Editing a nanobody against a Chloroflexota cupin

The surface this nanobody covers is a patch of strands and loops, edged by a little helix, on a cupin 2 conserved barrel domain-containing protein from unclassified Chloroflexota. All structures and binding effects here are computed; none is measured.

Target sequence: MPGLMKKNLDAPDETMSYPDGSRAQMLALGESFVARSTLLPGWSWDTQVRRYGGGPSCPMTHREYVVSGRIRYVFDDGSEAEAQPGDHLLIPPGHRGAVIGGEPCVLLDW

Starting binder: QVQLQESGGGLVQAGGSLRLSCVASGRGVRPVQVVWFRQAPGKERKFVAAIIFLRTDYAESVKGRFTISRDNAKNTVHLQMNSLKPEDTAVYYCHSRPNLDTGAYWGKGTQVTVSS

Co-folded model of the target and the binder:
Amino acid sequence: MPGLMKKNLDAPDETMSYPDGSRAQMLALGESFVARSTLLPGWSWDTQVRRYGGGPSCPMTHREYVVSGRIRYVFDDGSEAEAQPGDHLLIPPGHRGAVIGGEPCVLLDW
Amino acid sequence: QVQLQESGGGLVQAGGSLRLSCVASGRGVRPVQVVWFRQAPGKERKFVAAIIFLRTDYAESVKGRFTISRDNAKNTVHLQMNSLKPEDTAVYYCHSRPNLDTGAYWGKGTQVTVSS
């Protein structure tokens, strides 16, 4: 076999869950990494992370693609940006996300 | 519930090394996300390093000197700290967000003191 590796995010290697039922499903293929986050309406950093002691903002860099739904980011400097399906983002540390509208926001991360 | 316990802190001379451990125990004992923070006296808690699954990230002040890693067999995350400087002196905390039915957890911290 020429070394083909195949996995599906519906059968993830790991799942990380939020109190509201939102989740991130993650998998690796060799050195490659991908995650799919499904963030329910009402999800925000403040309600699902900060309230539970996770700090005032996310300290990590994210490379994201918005598959569906909409999300707003507020940055530590007070600036804001909204993202919609098809947007590809490089998000610096110091951000707080909040799902907008009544539909889940689905994101890919790598 | 998940409980976090830091260990490995102590007193070390500048240029020395320490290896911190964050051990997770309890129901659902696989810390997918672990973040190290540190807090110097009178300062705010600051990000040091994180590991989520296979992804790692570091504060600029520690890049090249600190390495975060995970030992799945022991449900342990390590922070290898090399080339330590006096400004690395702080209480180091590990933090993890557990599964759906529990909140985020903080360890009690481990003191690292770097003398000149």

Numbering runs sequentially along each chain, without an antibody scheme. Each round edits the template, the best design so far, and is compared with it.

Round 1. The edits are V32→W in CDR1 and N99→G in CDR3. Binder V32 rests on target M26, while N99 grazes target T15 and S17. The pair is likely detrimental to binding, and the template stays. No reliable pose emerges. Tryptophan may be too bulky, though glycine could also loosen the loop.

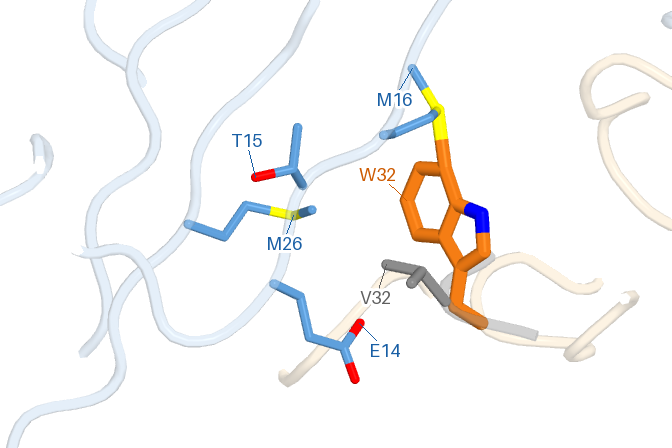
V32→W near target E14, T15, M16 and M26, with the old side chain gray, the new one orange and target residues blue. Here and below, any dashes link polar atoms that lie close in one sampled model; some don't hold up in repeat predictions, and the text doesn't count them.

Round 2. V32→F replaces the same valine on target M26, and L100→I alters a CDR3 residue brushing target S17, Y18 and P19. I'd call the pair neutral for predicted binding, so neither is kept. Binder F32 lies against target E14 and M16, I100 makes no lasting contact, and binder R70 gains a salt bridge to target E14. A smaller ring apparently fits at 32.

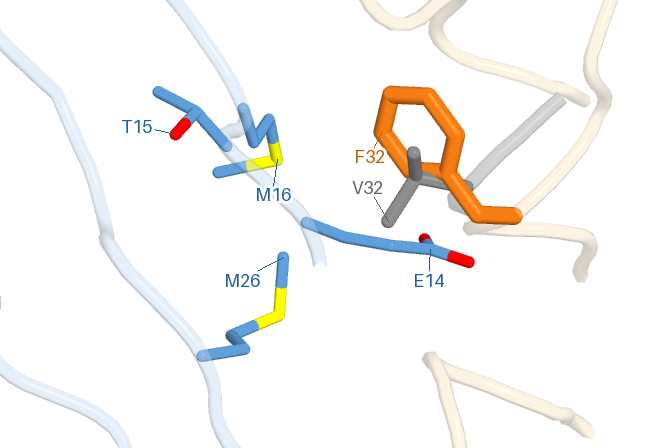
V32→F near target E14, M16 and M26.

Round 3. R97→V and G103→Q are both in CDR3, where R97 leans on target Y18 and V49 and G103 skims target Y52. Our model suggests that they leave recognition about the same, and the template stands. Both new side chains only graze the target. Binder R55 gains contact with target M60 and binder D57 a hydrogen bond to target T61, perhaps offsetting the lost packing.

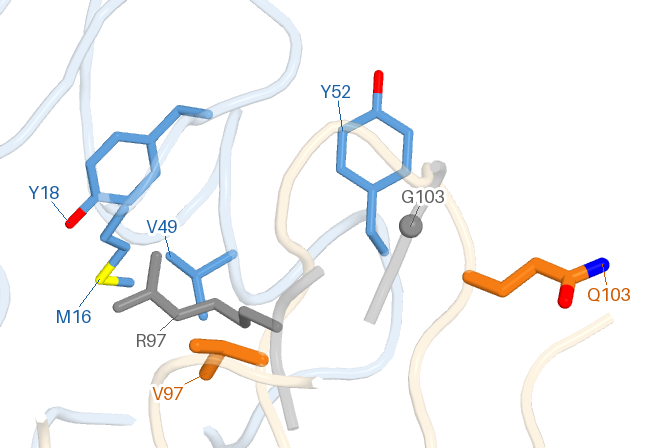
R97→V and G103→Q with target M16, Y18, V49 and Y52.

Round 4. G103→E puts an acid where the binder's glycine skims target Y52. For this variant, binding probably persists unchanged, and it is not adopted. Glutamate hardly reaches the tyrosine either, and binder W106 loses its hydrogen bond to the backbone of target G53.

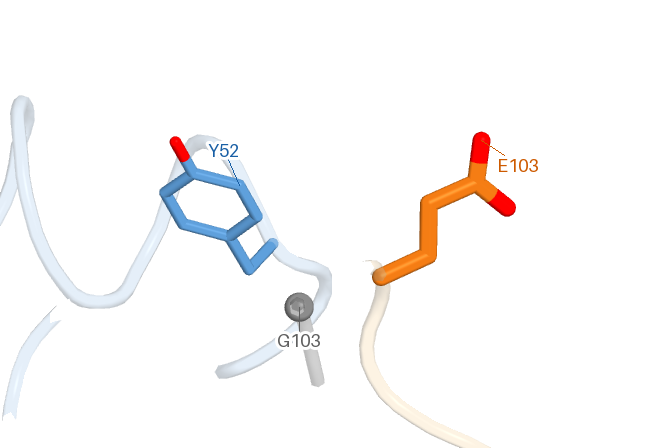
G103→E beside target Y52.

Round 5. F53→E and L54→G are in CDR2. Binder F53 nestles among target D13, E14, M26, L27, A28 and F33, and L54 touches target A28. Together they lower predicted affinity and are dropped. The binder finds no dependable placement, plausibly because two nonpolar side chains disappear and an acid enters a greasy site bordered by acids.

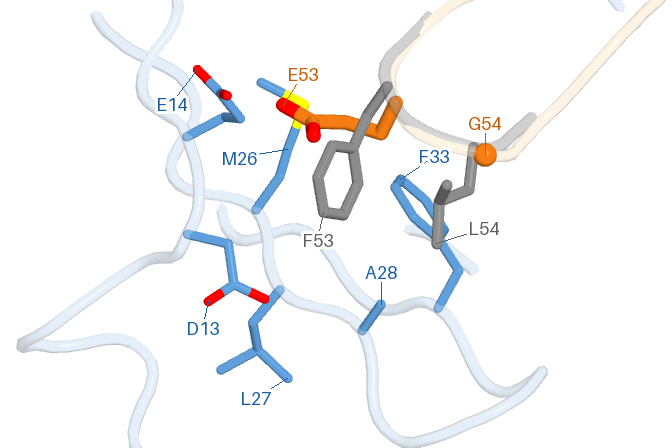
F53→E and L54→G, laid onto the earlier design's pose, with target D13, E14, M26, L27, A28 and F33.

Round 6. R55→Y replaces the CDR2 arginine that forms a salt bridge with target D109, and R97→F replaces the one on target Y18 and V49. With both included, the binder is expected to underperform the template, which stays. The pose is uncertain. Losing the charge pair could explain this, as could a poor fit for either ring.

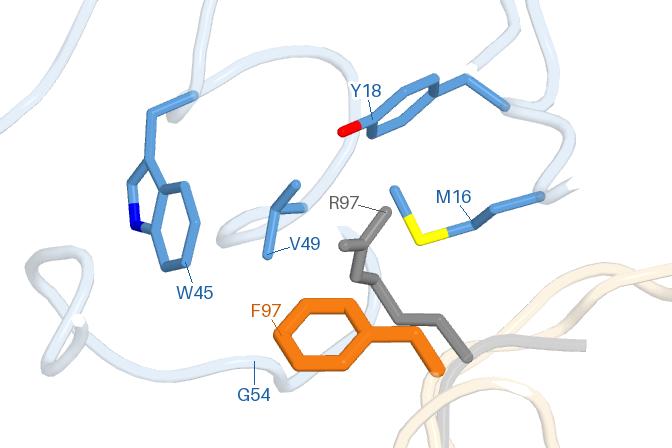
R97→F with target M16, Y18, W45, V49 and G54.

Round 7. P31→M in CDR1 and T102→F in CDR3 change residues with no lasting target contact. The pair is likely very beneficial for binding and becomes the template. Binder F102 settles on target S17, Y18 and P19, while M31 still makes no steady contact. Binder V32 also reaches target M16, R97 hydrogen-bonds to the backbone of target S17, and D57 to target T61. An aromatic ring suits tyrosine and proline, making F102 the likelier cause, though removing a proline may also help CDR1.

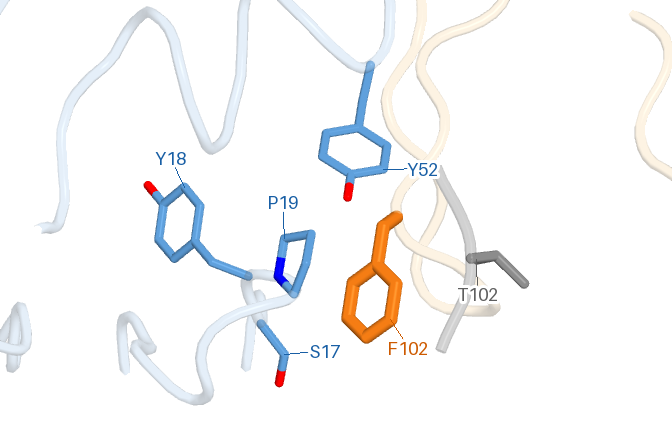
T102→F with target S17, Y18, P19 and Y52.

Round 8. G103→R revisits the binder glycine that skims target Y52. I'd call it a predicted winner for binding, and it joins the template. Binder R103 and F102 both now press on Y52, although binder R97 leaves target Y18 and the new D57 bond to target T61 lapses. Arginine's long, flat-tipped cation probably lies along the ring better than glutamine or glutamate does.

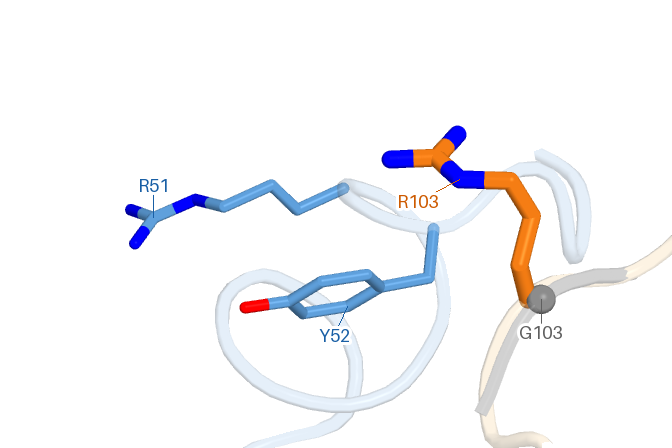
G103→R with target R51 and Y52.

Round 9. The edits are R55→E and R103→D. Binder R55 now hydrogen-bonds to the backbone of target T61 and W110, close to the like-charged target R63, while R103 rests on target Y52. Our model suggests that the pair hinders recognition, so both arginines stay. Binder E55 touches target F33 and M60 without those bonds, and D103 hardly meets Y52. An acid near target D109 and the lost tyrosine packing may both matter.

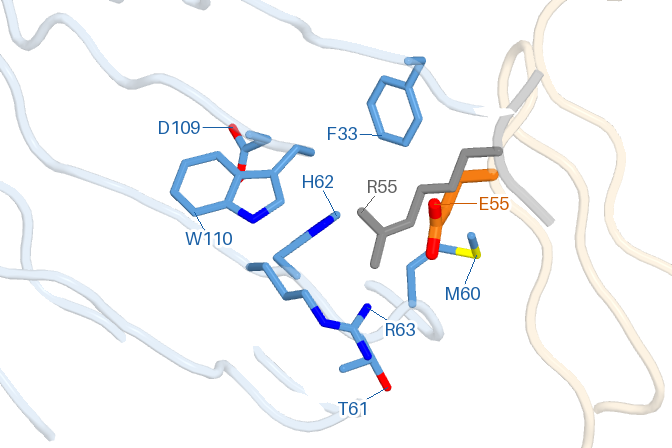
R55→E with target F33, M60, T61, R63, D109 and W110.

Round 10. I52→V shortens a CDR2 residue on target M60, and R103→G removes the side chain on target Y52. For this variant, binding probably deteriorates, and it is set aside. Binder V52 still reaches M60, but G103 only grazes the tyrosine. Given round 8, losing the arginine may be explanation enough.

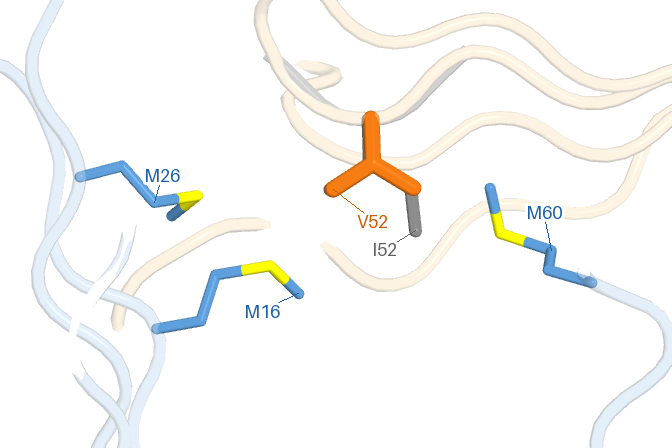
I52→V with target M16, M26 and M60.

Round 11. L54→T changes a binder residue on target A28 and F33, and R55→K changes the one bonded to the backbone of target T61 and W110. The pair raises predicted affinity and is carried forward. Binder T54 keeps the A28 contact. K55 lies on target F33 and W110, keeps the W110 backbone bond and forms a salt bridge with target D109. Lysine seems to place its charge better, no longer crowding target R63, but threonine's share is unresolved.

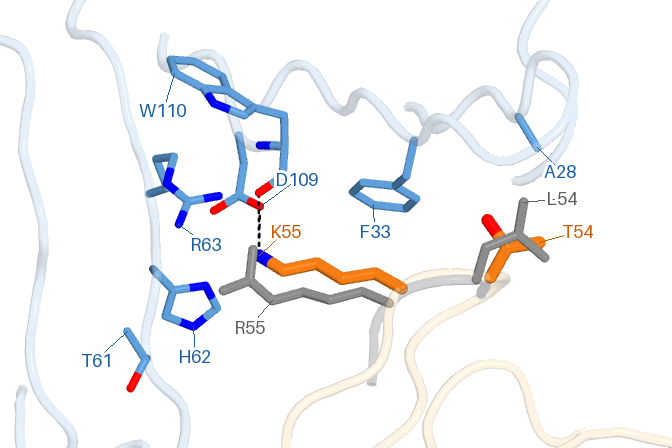
R55→K and L54→T with target A28, F33, R63, D109 and W110.

Round 12. The edits are V32→W and A104→V. Binder V32 sits on target E14 and M16, and A104 in CDR3 touches target G53 and shares a backbone hydrogen bond with target Y52. With both included, the binder is expected to fall far below the template, which stays. W32 hydrogen-bonds to E14 and V104 reaches target G54, but binder H95 loses its hold on target G53 and G54, and binder Q33 leaves target M16. The added bulk may displace these neighbors.

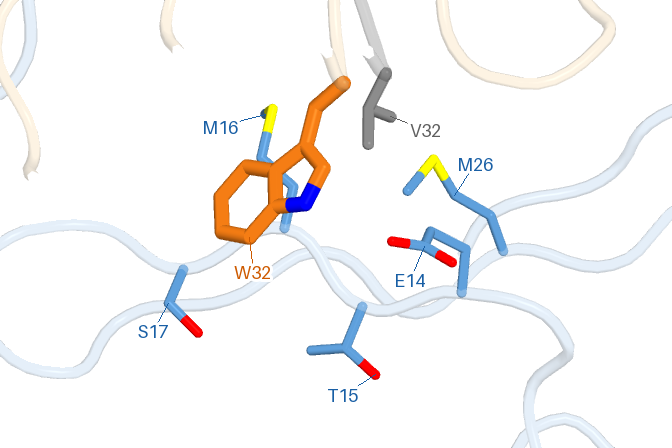
V32→W with target E14, T15, M16, S17 and M26.

Round 13. A50→N enlarges a CDR2 residue resting on target M60. It is likely detrimental to binding and is not kept. N50 still touches M60, but binder I52 shifts from there to target M16 and M26, and binder K55 loses its salt bridge to target D109. A larger, polar group on the methionine seems to unsettle CDR2.

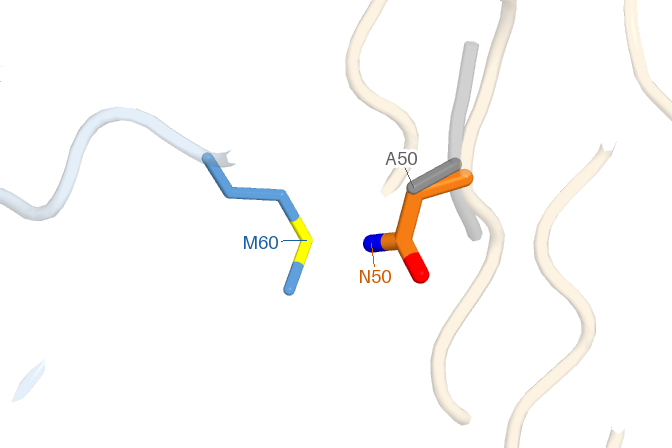
A50→N beside target M60.

Round 14. Q33→F in CDR1 and R97→L change binder residues that both touch target M16; R97 also hydrogen-bonds to the backbone of target S17. I'd call the pair a predicted loser for binding, leaving the template unchanged. Binder F33 spreads across target M16, C58 and M60, and L97 moves to target W45 and V49. The S17 bond goes, as do binder H95's bond to target G53 and binder F102's contact with target Y52. The extra nonpolar packing apparently fails to compensate.

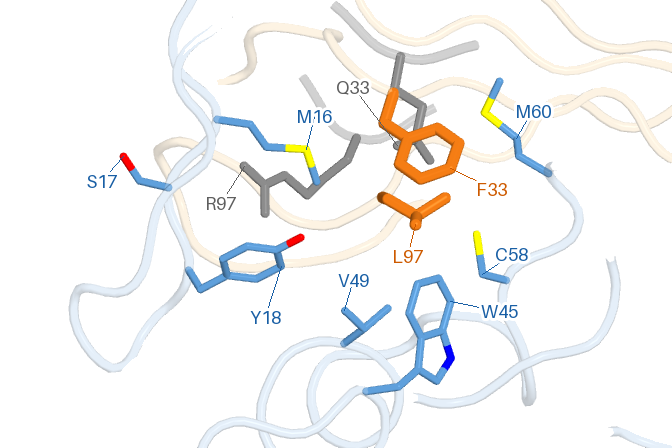
R97→L and Q33→F with target M16, S17, W45, V49, C58 and M60.

Round 15. F53→D replaces the binder ring lodged among target D13, E14, M26, L27, A28 and F33. Our model suggests that it severely hinders recognition, and it is discarded. No credible pose remains. This single edit supports the reading of round 5: an acid probably cannot fill the nonpolar site and is repelled by its acidic rim.

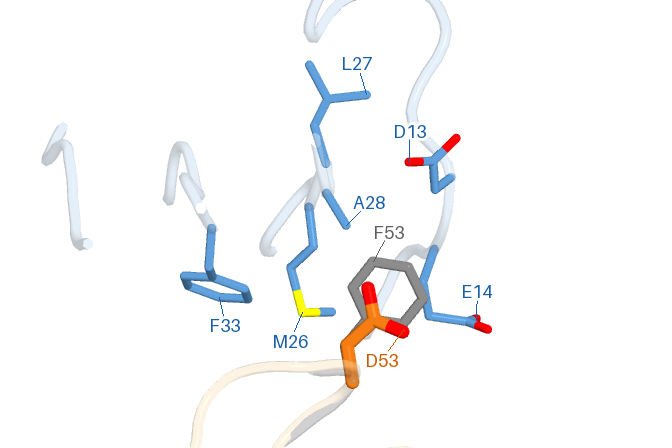
F53→D, laid onto the earlier design's pose, with target D13, E14, M26, L27, A28 and F33.

Round 16. The edits are D57→G and F102→L. Binder D57 in CDR2 touches target M60 and hydrogen-bonds to the backbone of target T61, while F102 covers target S17, Y18, P19 and Y52. For this variant, binding probably weakens, so the template stands. G57 loses the bond and only brushes M60, and L102 keeps the other contacts but misses Y52. Either loss could be responsible.

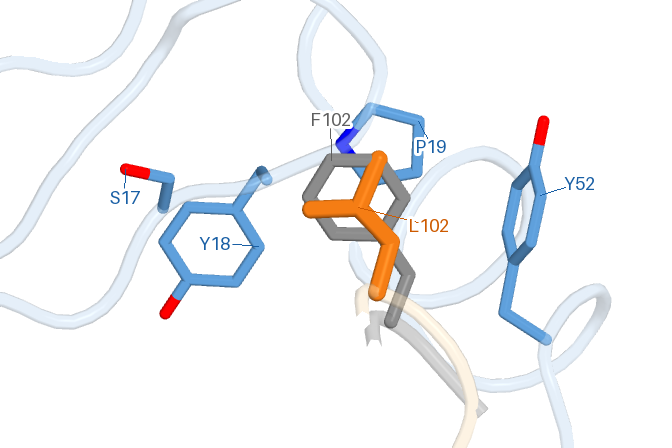
F102→L with target S17, Y18, P19 and Y52.

Round 17. V35→I changes a binder residue with no lasting target contact, and F53→V shrinks the ring in the site around target M26 and F33. The pair leaves predicted affinity about level and is not adopted. Binder I35 grazes target P59, V53 retains target E14, M26 and F33, and binder I52 also reaches target F33. With this help from a neighbor, nonpolar character seems to matter more at 53 than aromaticity.

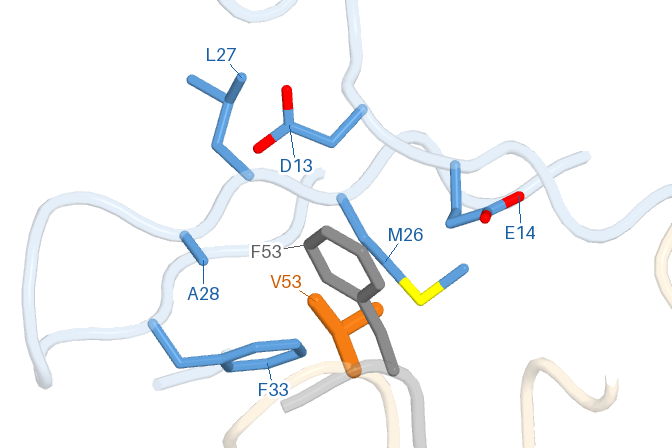
F53→V with target D13, E14, M26, L27, A28 and F33.

The best design comes from round 11 and carries P31→M, L54→T, R55→K, T102→F and G103→R. It is predicted to bind far better than the start, with a confidently modelled interface.

Final binder: QVQLQESGGGLVQAGGSLRLSCVASGRGVRMVQVVWFRQAPGKERKFVAAIIFTKTDYAESVKGRFTISRDNAKNTVHLQMNSLKPEDTAVYYCHSRPNLDFRAYWGKGTQVTVSS

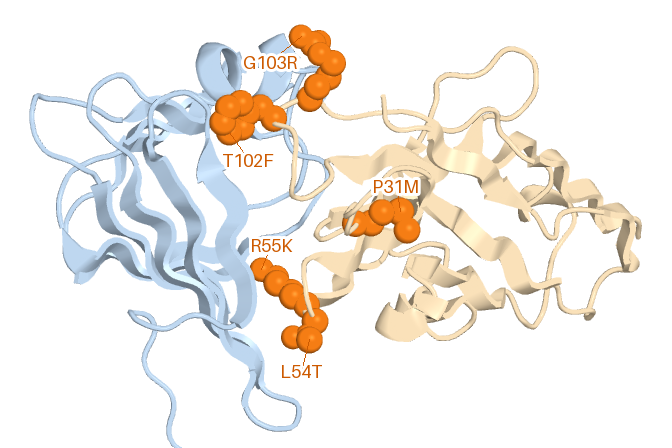
The whole final complex, with the target pale blue, the binder pale orange and side chains that differ from the start as orange spheres.

Against this target, the predictions favor a nonpolar residue at binder 53 for the site around target M26 and F33, phenylalanine at binder 102 across target Y18, P19 and Y52, and arginine at binder 103 beside that last tyrosine. They favor a positive charge at binder 55 facing target D109, best seen as lysine alongside T54. Around target M60, the best design keeps a small A50 and nonpolar F47 and I52. Its polar anchors are binder R30 to target E14, and binder D57, H95, R97 and A104 to the backbone of target T61, G53, S17 and Y52, respectively.

The clearest things to avoid are an acid at binder 53 and asparagine at binder 50. Tryptophan at binder 32 and loss of the positive charge at binder 55 also look unfavorable, though both are tested only alongside other edits.